# Designing a minibinder for a PaaI family thioesterase

The target is a PaaI family thioesterase from Rhodobacterales.

Target sequence: MTDHSPLNPDYKIDVARSFAKQGMMETLNAELTEVSAGTVTITAPIGPQTSQQDGFAHAGLLWTVGDSAAGYATLSLMGAEERVLTVEMKINLLSPAVGDTITAVGRVIRFGRNLCTSAAEIYTHGPNGKKHVATMIGTTTRLRPDG

Starting binder sequence: GEEDEREYERILDAADMAPKGRGDPEEVARMFEAFHRRLGDTPLVRRLRRALRSLARSSDVPEFREAIRRVA

Predicted complex (target, then binder):
């Protein structure tokens, strides 16, 4: 069964608030485009400030947006006062990231008591259509108030 | 200034509570309009606008989405 049951009935609002407070998402002009239990989508433009010399999206842009999508997917299942931190998040760059925007689809693979396995898939969008440019998998941890 | 940062936080807190049924969506919109009118198109106003849009997009409360759409 791939569906997850969130512990927090207000998770959509709480994820959105956390996203809104993240300065890196503001810096990247990223938008939170979909929030469901265990799945979060973030979209960001590819521009001069986030591209490498050939005009492709920098791998750092992909990692940052993908890590956040995976982290927020995890957060969407957590209790109202829990926080999420990335322990490790590997990226495999599959193709040159050519396009106008990226979309990162984060999802929870396993929601554990303390450690969670989360993933993200990253696509570019542009005149030549949609392309799968990166895949990510990693471990996130749950931080509860008072430890 | 410091006073502006506190007002930013008050509006964001109100925007967090309104879609949860613990506040008034129209009041959030009025607070943002007054904030925008007072400060103009500053980085702080743009940051708050982004936050309100994100919260509205994630809300299932039609009154909240509509109130924010009108002003942000």

All structures and binding outcomes here are computed predictions rather than measurements.

## 1. L12F

Q: How is the L12F variant predicted to fare against the target, compared with the starting design?

A: It fares worse. L12, in the binder's first helix, rests against target R17, whose long side chain offers a partly hydrophobic surface. With phenylalanine there, the binder cannot be placed reliably on the target, so no new contacts are available to explain the loss. The starting design stays.

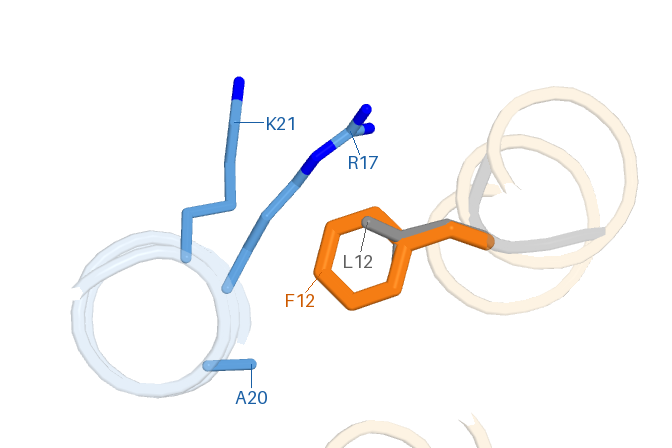
L12F near target R17, A20 and K21, with the variant laid onto the earlier design's pose, the old side chain gray, the new one orange and target residues blue. The close-ups each come from a single predicted structure, whose polar contacts are dashed; only those that persist from model to model count as bonds in the text.

## 2. S54F

Q: Where should S54F rank against the starting design in predicted binding?

A: Below it. S54, in the binder's third helix, only grazes target A16, F19 and L32. Those hydrophobic neighbours might seem to invite phenylalanine, yet the variant has no dependable binding arrangement. The rigid ring may be the wrong shape for the space, and the mutation is dropped.

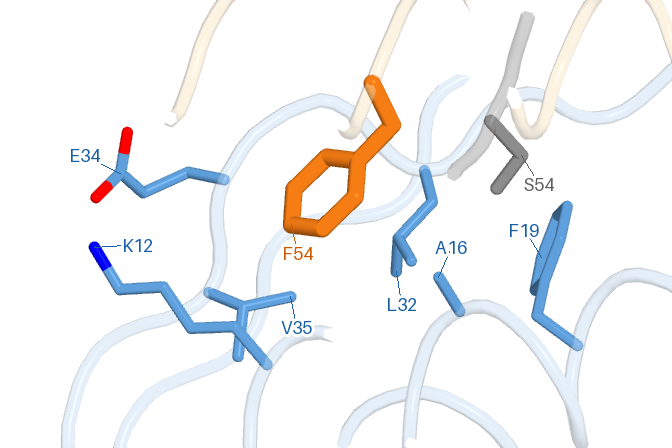
S54F with target A16, F19, L32 and nearby residues.

## 3. P19L/S58W

Q: Would ordering P19L/S58W be expected to give me a better binder than I have now?

A: No, a roughly equivalent one. In the first helix, leucine touches target I13 just as proline does. In the third, binder S58 lies against target K12, whereas tryptophan spreads across target A16 and the strand from L32 to V35. Meanwhile, binder R50 loses contact with target N29, and binder D60 loses its salt bridge to target K12. The broader contact brings no net gain in this pairing, and neither mutation is kept.

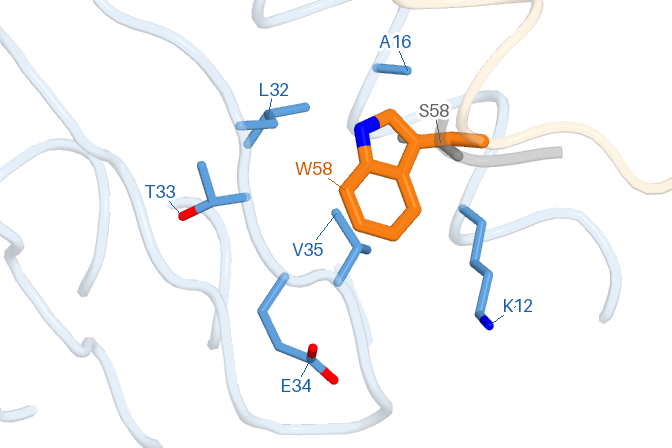
S58W with target K12, A16 and L32 through V35.

## 4. D16M/L55F

Q: What is the verdict on D16M/L55F: a help, a hindrance or neither for predicted binding?

A: A large hindrance. Binder D16, in the first helix, touches target R17 but sits near the like charge of target D14. Binder L55, in the third, nestles against target A16 and R17. Although methionine removes the charge conflict, the pair yields no trustworthy complex. Either mutation could be responsible, and both are discarded.

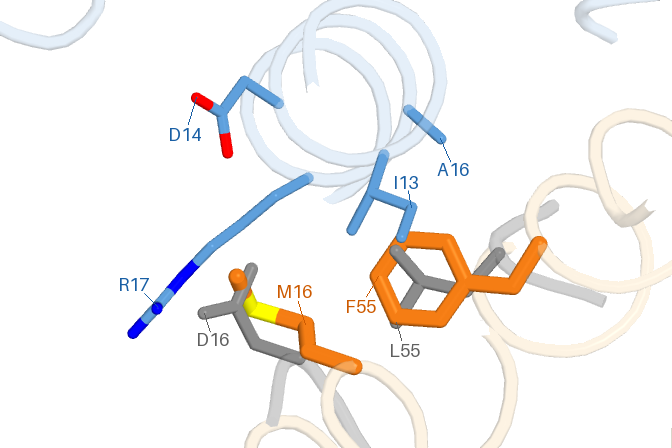
D16M/L55F with target I13, D14, A16 and R17.

## 5. S58H

Q: Suppose someone swaps in S58H. Would that be a predicted upgrade for binding?

A: Yes, a large one. Histidine trades serine's contact with target K12 for contacts with target A16, L32, E34 and V35, and it hydrogen bonds to the L32 backbone. A compact ring with polar nitrogens can cover a surface while satisfying an exposed backbone group. That probably outweighs losing the contact of binder R50 with target N29 and the salt bridge of binder D60 with target K12. This variant becomes the best design so far.

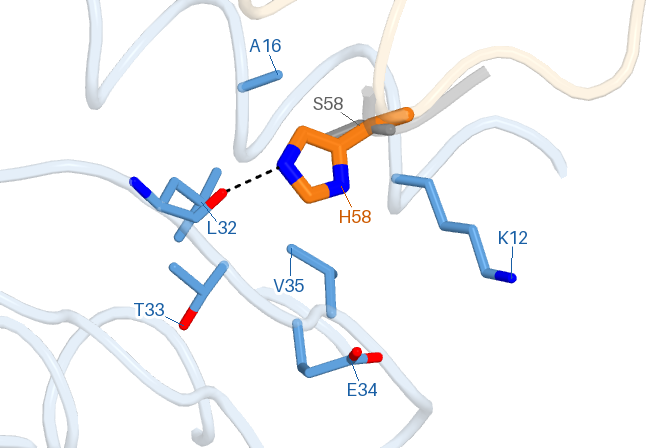
S58H with target K12, A16 and L32 through V35.

## 6. L55D

Q: How does L55D fare in the predictions, compared with the best design so far?

A: It fares far worse. Binder L55 supplies hydrophobic contact with target A16 and R17, and with aspartate no convincing bound structure emerges. An acid could in principle pair with arginine, but this position probably needs to cover nonpolar atoms, where burying a charge is costly. Leucine stays.

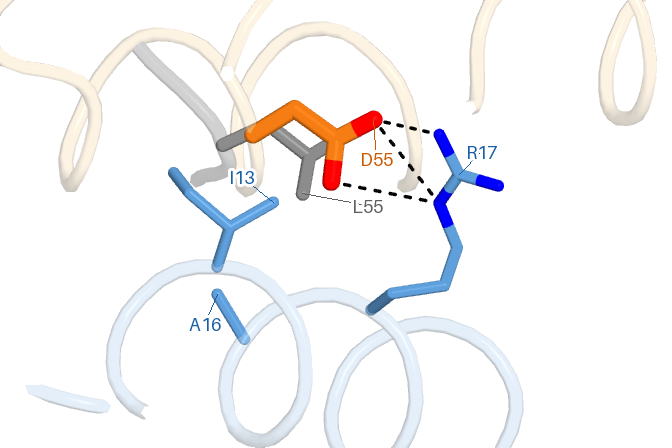
L55D with target I13, A16 and R17.

## 7. K20M

Q: How should K20M be ranked against the best design so far in modelled binding?

A: Far below it. K20, in the binder's first helix, lies along target D10 and I13 and forms a salt bridge with target D14. Methionine has similar reach but no charge, and the binder's placement becomes uncertain. This suggests that the acidic patch needs a positive partner, and lysine is retained.

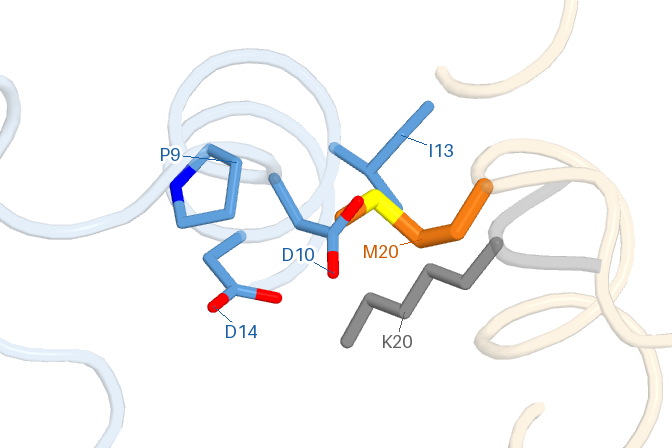
K20M laid onto the earlier design's pose, with target P9, D10, I13 and D14.

## 8. P19A

Q: If I order P19A, should I expect a better binder?

A: Yes, a better one is predicted. Binder residue 19 touches target I13 as either proline or alanine, so the contacts do not explain the gain. One possibility is that alanine steadies the first helix, since it has the backbone NH that proline lacks. P19A is carried forward with S58H.

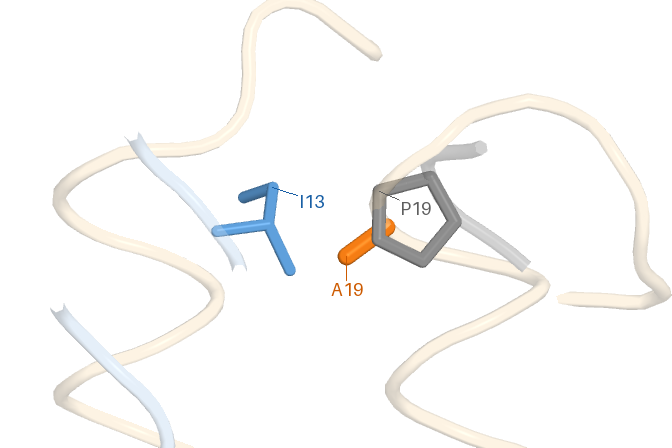
P19A beside target I13.

## 9. L12F

Q: With P19A/S58H in place, is L12F a help, a hindrance or neither for computed binding?

A: Neither, really. Binder L12 now touches target R17 and K21. Phenylalanine keeps those contacts and reaches target A20, but binder E9 loses its salt bridge to target R17, so the changes may cancel. Leucine stays. The same mutation hurts in variant 1, a reminder that its effect depends on the surrounding design.

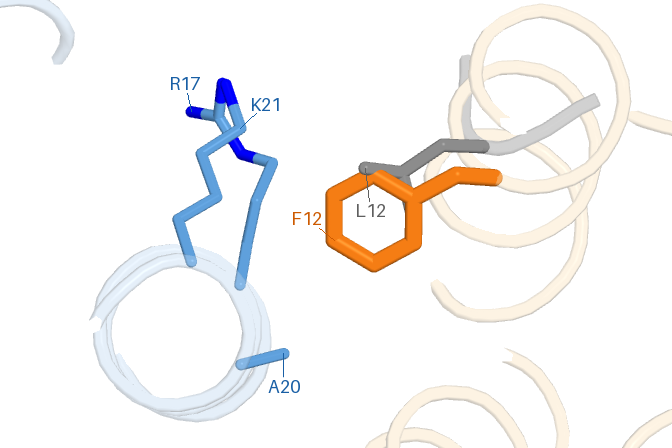
L12F with target R17, A20 and K21.

## 10. R22K/R50H

Q: Suppose R22K/R50H goes in. Is that an upgrade for predicted binding?

A: No, a downgrade. At binder loop position 22, lysine preserves the salt bridge to target D10. In the third helix, binder R50 leans on target E26 and hydrogen bonds to the backbone of target M25 and A30, while the shorter histidine touches target F19 instead. Losing arginine's reach is the likelier cause, though the pair does not isolate it. Neither mutation is kept.

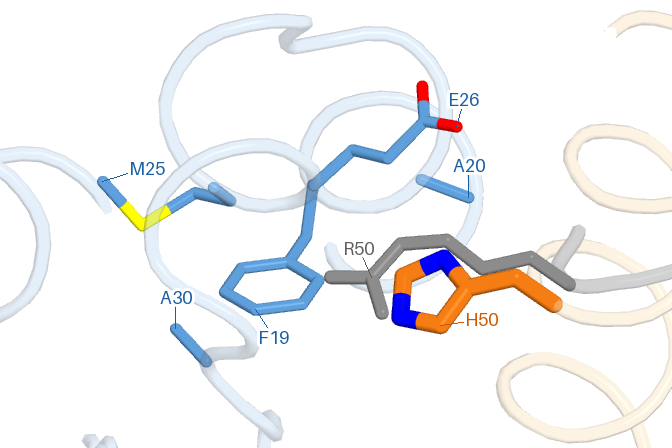
R50H with target F19, M25, E26 and A30.

## 11. A51M/R57P

Q: How is A51M/R57P expected to fare beside the best design so far?

A: About equally. Both sites are in the binder's third helix. A51 hardly reaches target A20, whereas methionine settles against target A20 and K21, and binder H58 gains contact with target K12. Proline gives up binder R57's salt bridge to target E31 and its contact with target T33. Binder E9 also loses its bridge to target R17, and binder R50 its hydrogen bonds to the target backbone. Gains may offset losses, and the pair is not adopted.

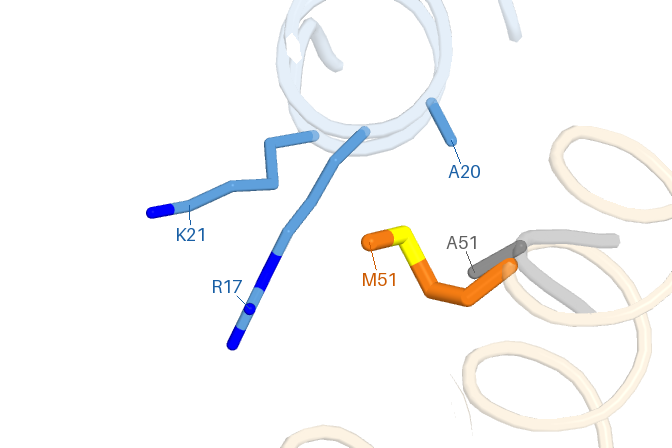
A51M with target R17, A20 and K21.

## 12. E9K

Q: Where does E9K rank against the best design so far in predicted binding?

A: About level with it. E9, in the binder's first helix, forms salt bridges with target R17 and K21. Lysine removes them and puts a positive charge near R17, so the contacts alone would suggest a loss. Perhaps water screens these charges enough that they matter little. Glutamate stays.

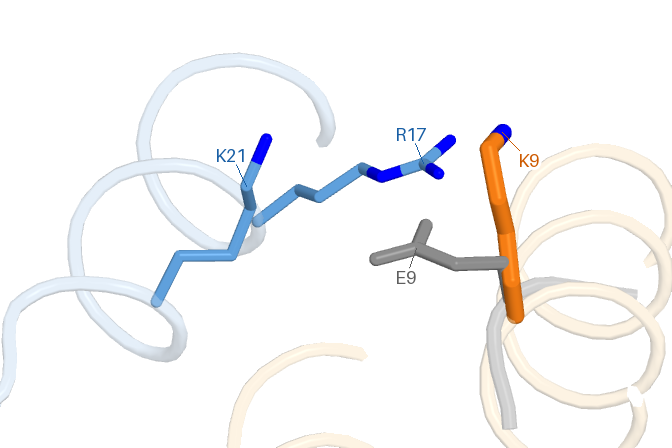
E9K with target R17 and K21.

## 13. D16G/R22M

Q: Would ordering D16G/R22M get me a binder predicted to be better?

A: No, a far worse one. Binder D16 at this stage both touches target R17 and forms a salt bridge with it, while glycine merely brushes target I13 and R17. Methionine loses binder R22's bridge to target D10 and finds no lasting replacement. Binder E9 and L12 also let go of target R17, and binder H58 of target A16. Glycine may loosen the helix while methionine releases the loop, but their shares cannot be separated. Both are dropped.

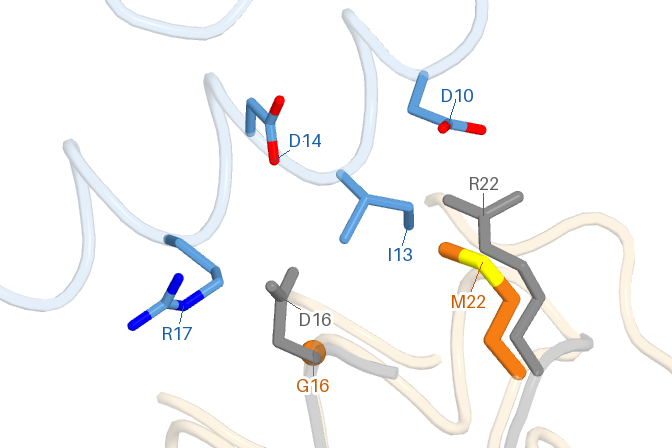
D16G/R22M with target D10, I13, D14 and R17.

## 14. D16F/H58V

Q: Could you give me your verdict on D16F/H58V: a predicted help, a hindrance or neither?

A: A large hindrance. Phenylalanine still touches target R17 but cannot form aspartate's salt bridge. Valine touches target K12 and V35, giving up histidine's backbone hydrogen bond and much of its coverage of the strand. Binder L55 gains contact with target I13 and binder D60 pairs with target K12, but binder E9, L12 and L55 all lose their hold on target R17. The interface appears to shift, and neither mutation is kept.

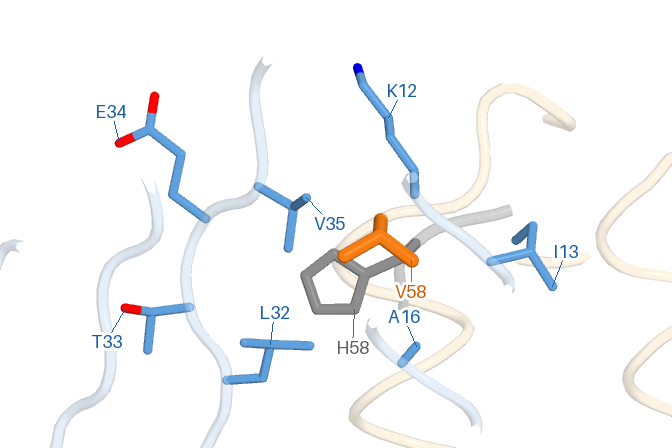
H58V with target K12, I13, A16 and L32 through V35.

## 15. D16T/S54I

Q: Suppose someone introduces D16T/S54I. Would modelled binding get an upgrade?

A: Yes, an upgrade. Threonine removes the negative charge near target D14 and stays against target R17, with a hydrogen bond replacing the salt bridge. Isoleucine fits against target A16, F19 and A20, a hydrophobic patch that serine scarcely reaches. The backbone of binder L12 gains a hydrogen bond to target R17, while binder R50 loses its bond to target M25. Charge relief and fuller packing could each contribute, and both mutations join the best design so far.

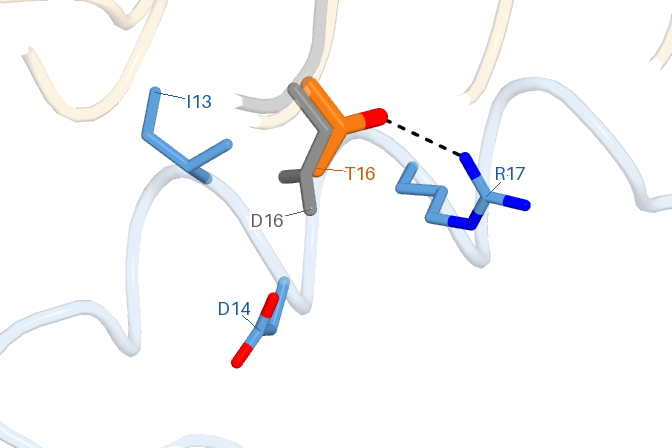
D16T with target I13, D14 and R17.

## 16. K20L/H58R

Q: How is K20L/H58R predicted to fare against the best design so far?

A: It fares worse. Leucine keeps binder K20's contacts with target D10 and I13 but loses the salt bridge to target D14. Arginine touches target A16 and L32, without histidine's backbone hydrogen bond or its contact with target E34. Binder R50 regains its bond to target M25, while binder R57 leaves target T33. Each mutation removes a polar interaction, so either could be at fault. Neither is kept.

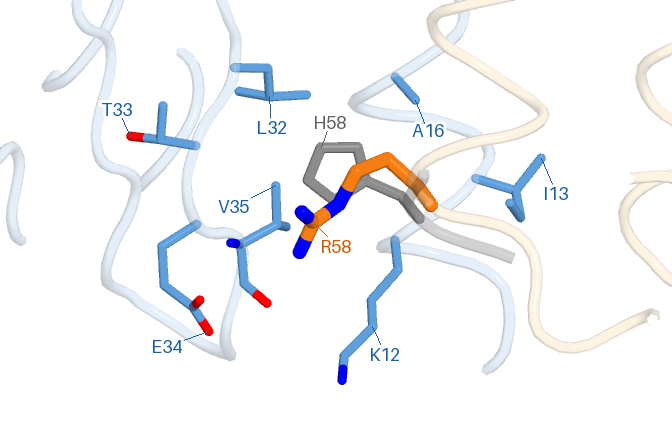
H58R with target A16, L32, E34 and nearby residues.

## 17. E9A

Q: How should E9A rank against the best design so far in computed binding?

A: About level. Alanine removes binder E9's salt bridges to target R17 and K21 and makes no persistent contact of its own. Together with E9K, this suggests that those bridges add little. The mutation is not carried forward.

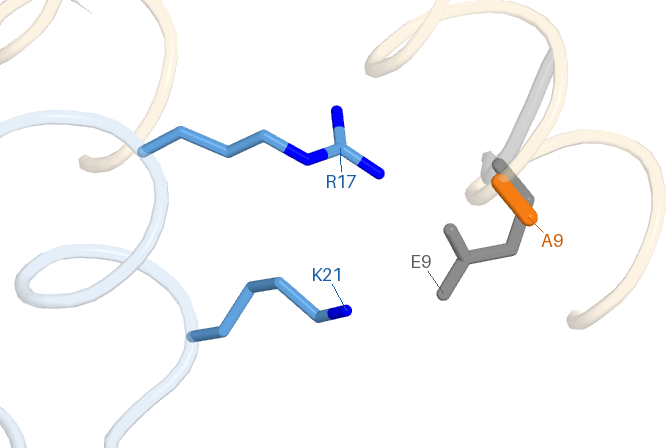
E9A with target R17 and K21.

## 18. R22K/I54R

Q: Should I expect a better binder if I order R22K/I54R?

A: No, a far worse one is predicted. Lysine again keeps the bridge to target D10. Arginine at binder position 54 still touches target F19, but leaves target A16 and A20 for L32 and a salt bridge with E31. Binder E9 loses its bridges, and binder R50 replaces binder R47 in pairing with target E26. A long, charged side chain probably suits the hydrophobic patch poorly, although R22K is never tested alone. Both mutations are dropped.

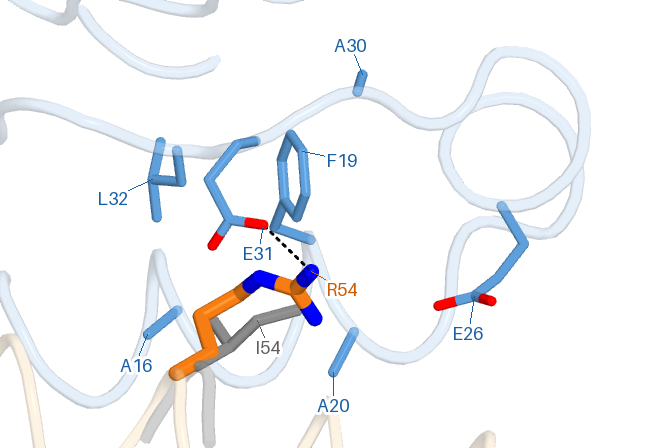
I54R with target A16, F19, A20, E31 and L32.

## The final design and what the target favors

The best design overall is variant 15, which carries D16T/P19A/S54I/S58H. It is predicted to bind far better than the start, and its interface is modelled with confidence.

Final binder sequence: GEEDEREYERILDAATMAAKGRGDPEEVARMFEAFHRRLGDTPLVRRLRRALRILARHSDVPEFREAIRRVA

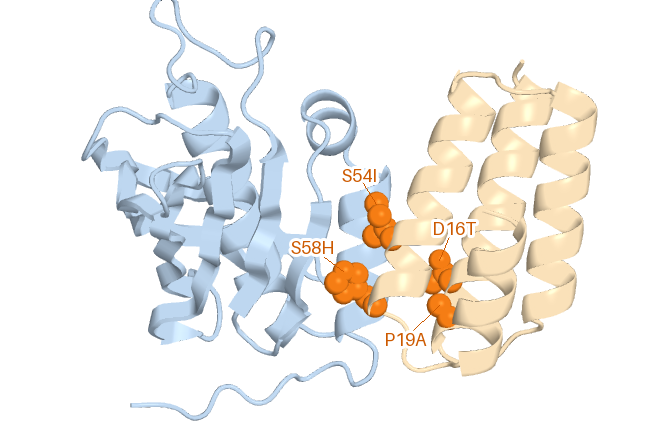
The whole final complex, with the target pale blue, the binder pale orange and side chains that differ from the start shown as orange spheres.

On the binder's third helix, the predictions most clearly favor histidine at 58, covering the target strand and hydrogen bonding to the backbone of target L32. They also favor aliphatic side chains, I54 and L55, around target A16, though isoleucine's support comes jointly with D16T. Arginine at binder position 50 appears useful for reaching the target backbone.

On the first helix and the following loop, they favor alanine over proline at 19, a small polar residue such as threonine at 16 beside target R17, and positive charges at 20 and probably 22 facing target D14 and D10. Binder position 9 tolerates losing or reversing its charge.

The predictions argue against aspartate at binder position 55, phenylalanine at 54 and an uncharged residue at 20. On the weaker evidence of paired mutations, they also discourage arginine at 54, glycine or large hydrophobic residues at 16, and replacements at 58 that give up the hydrogen bond to the target backbone.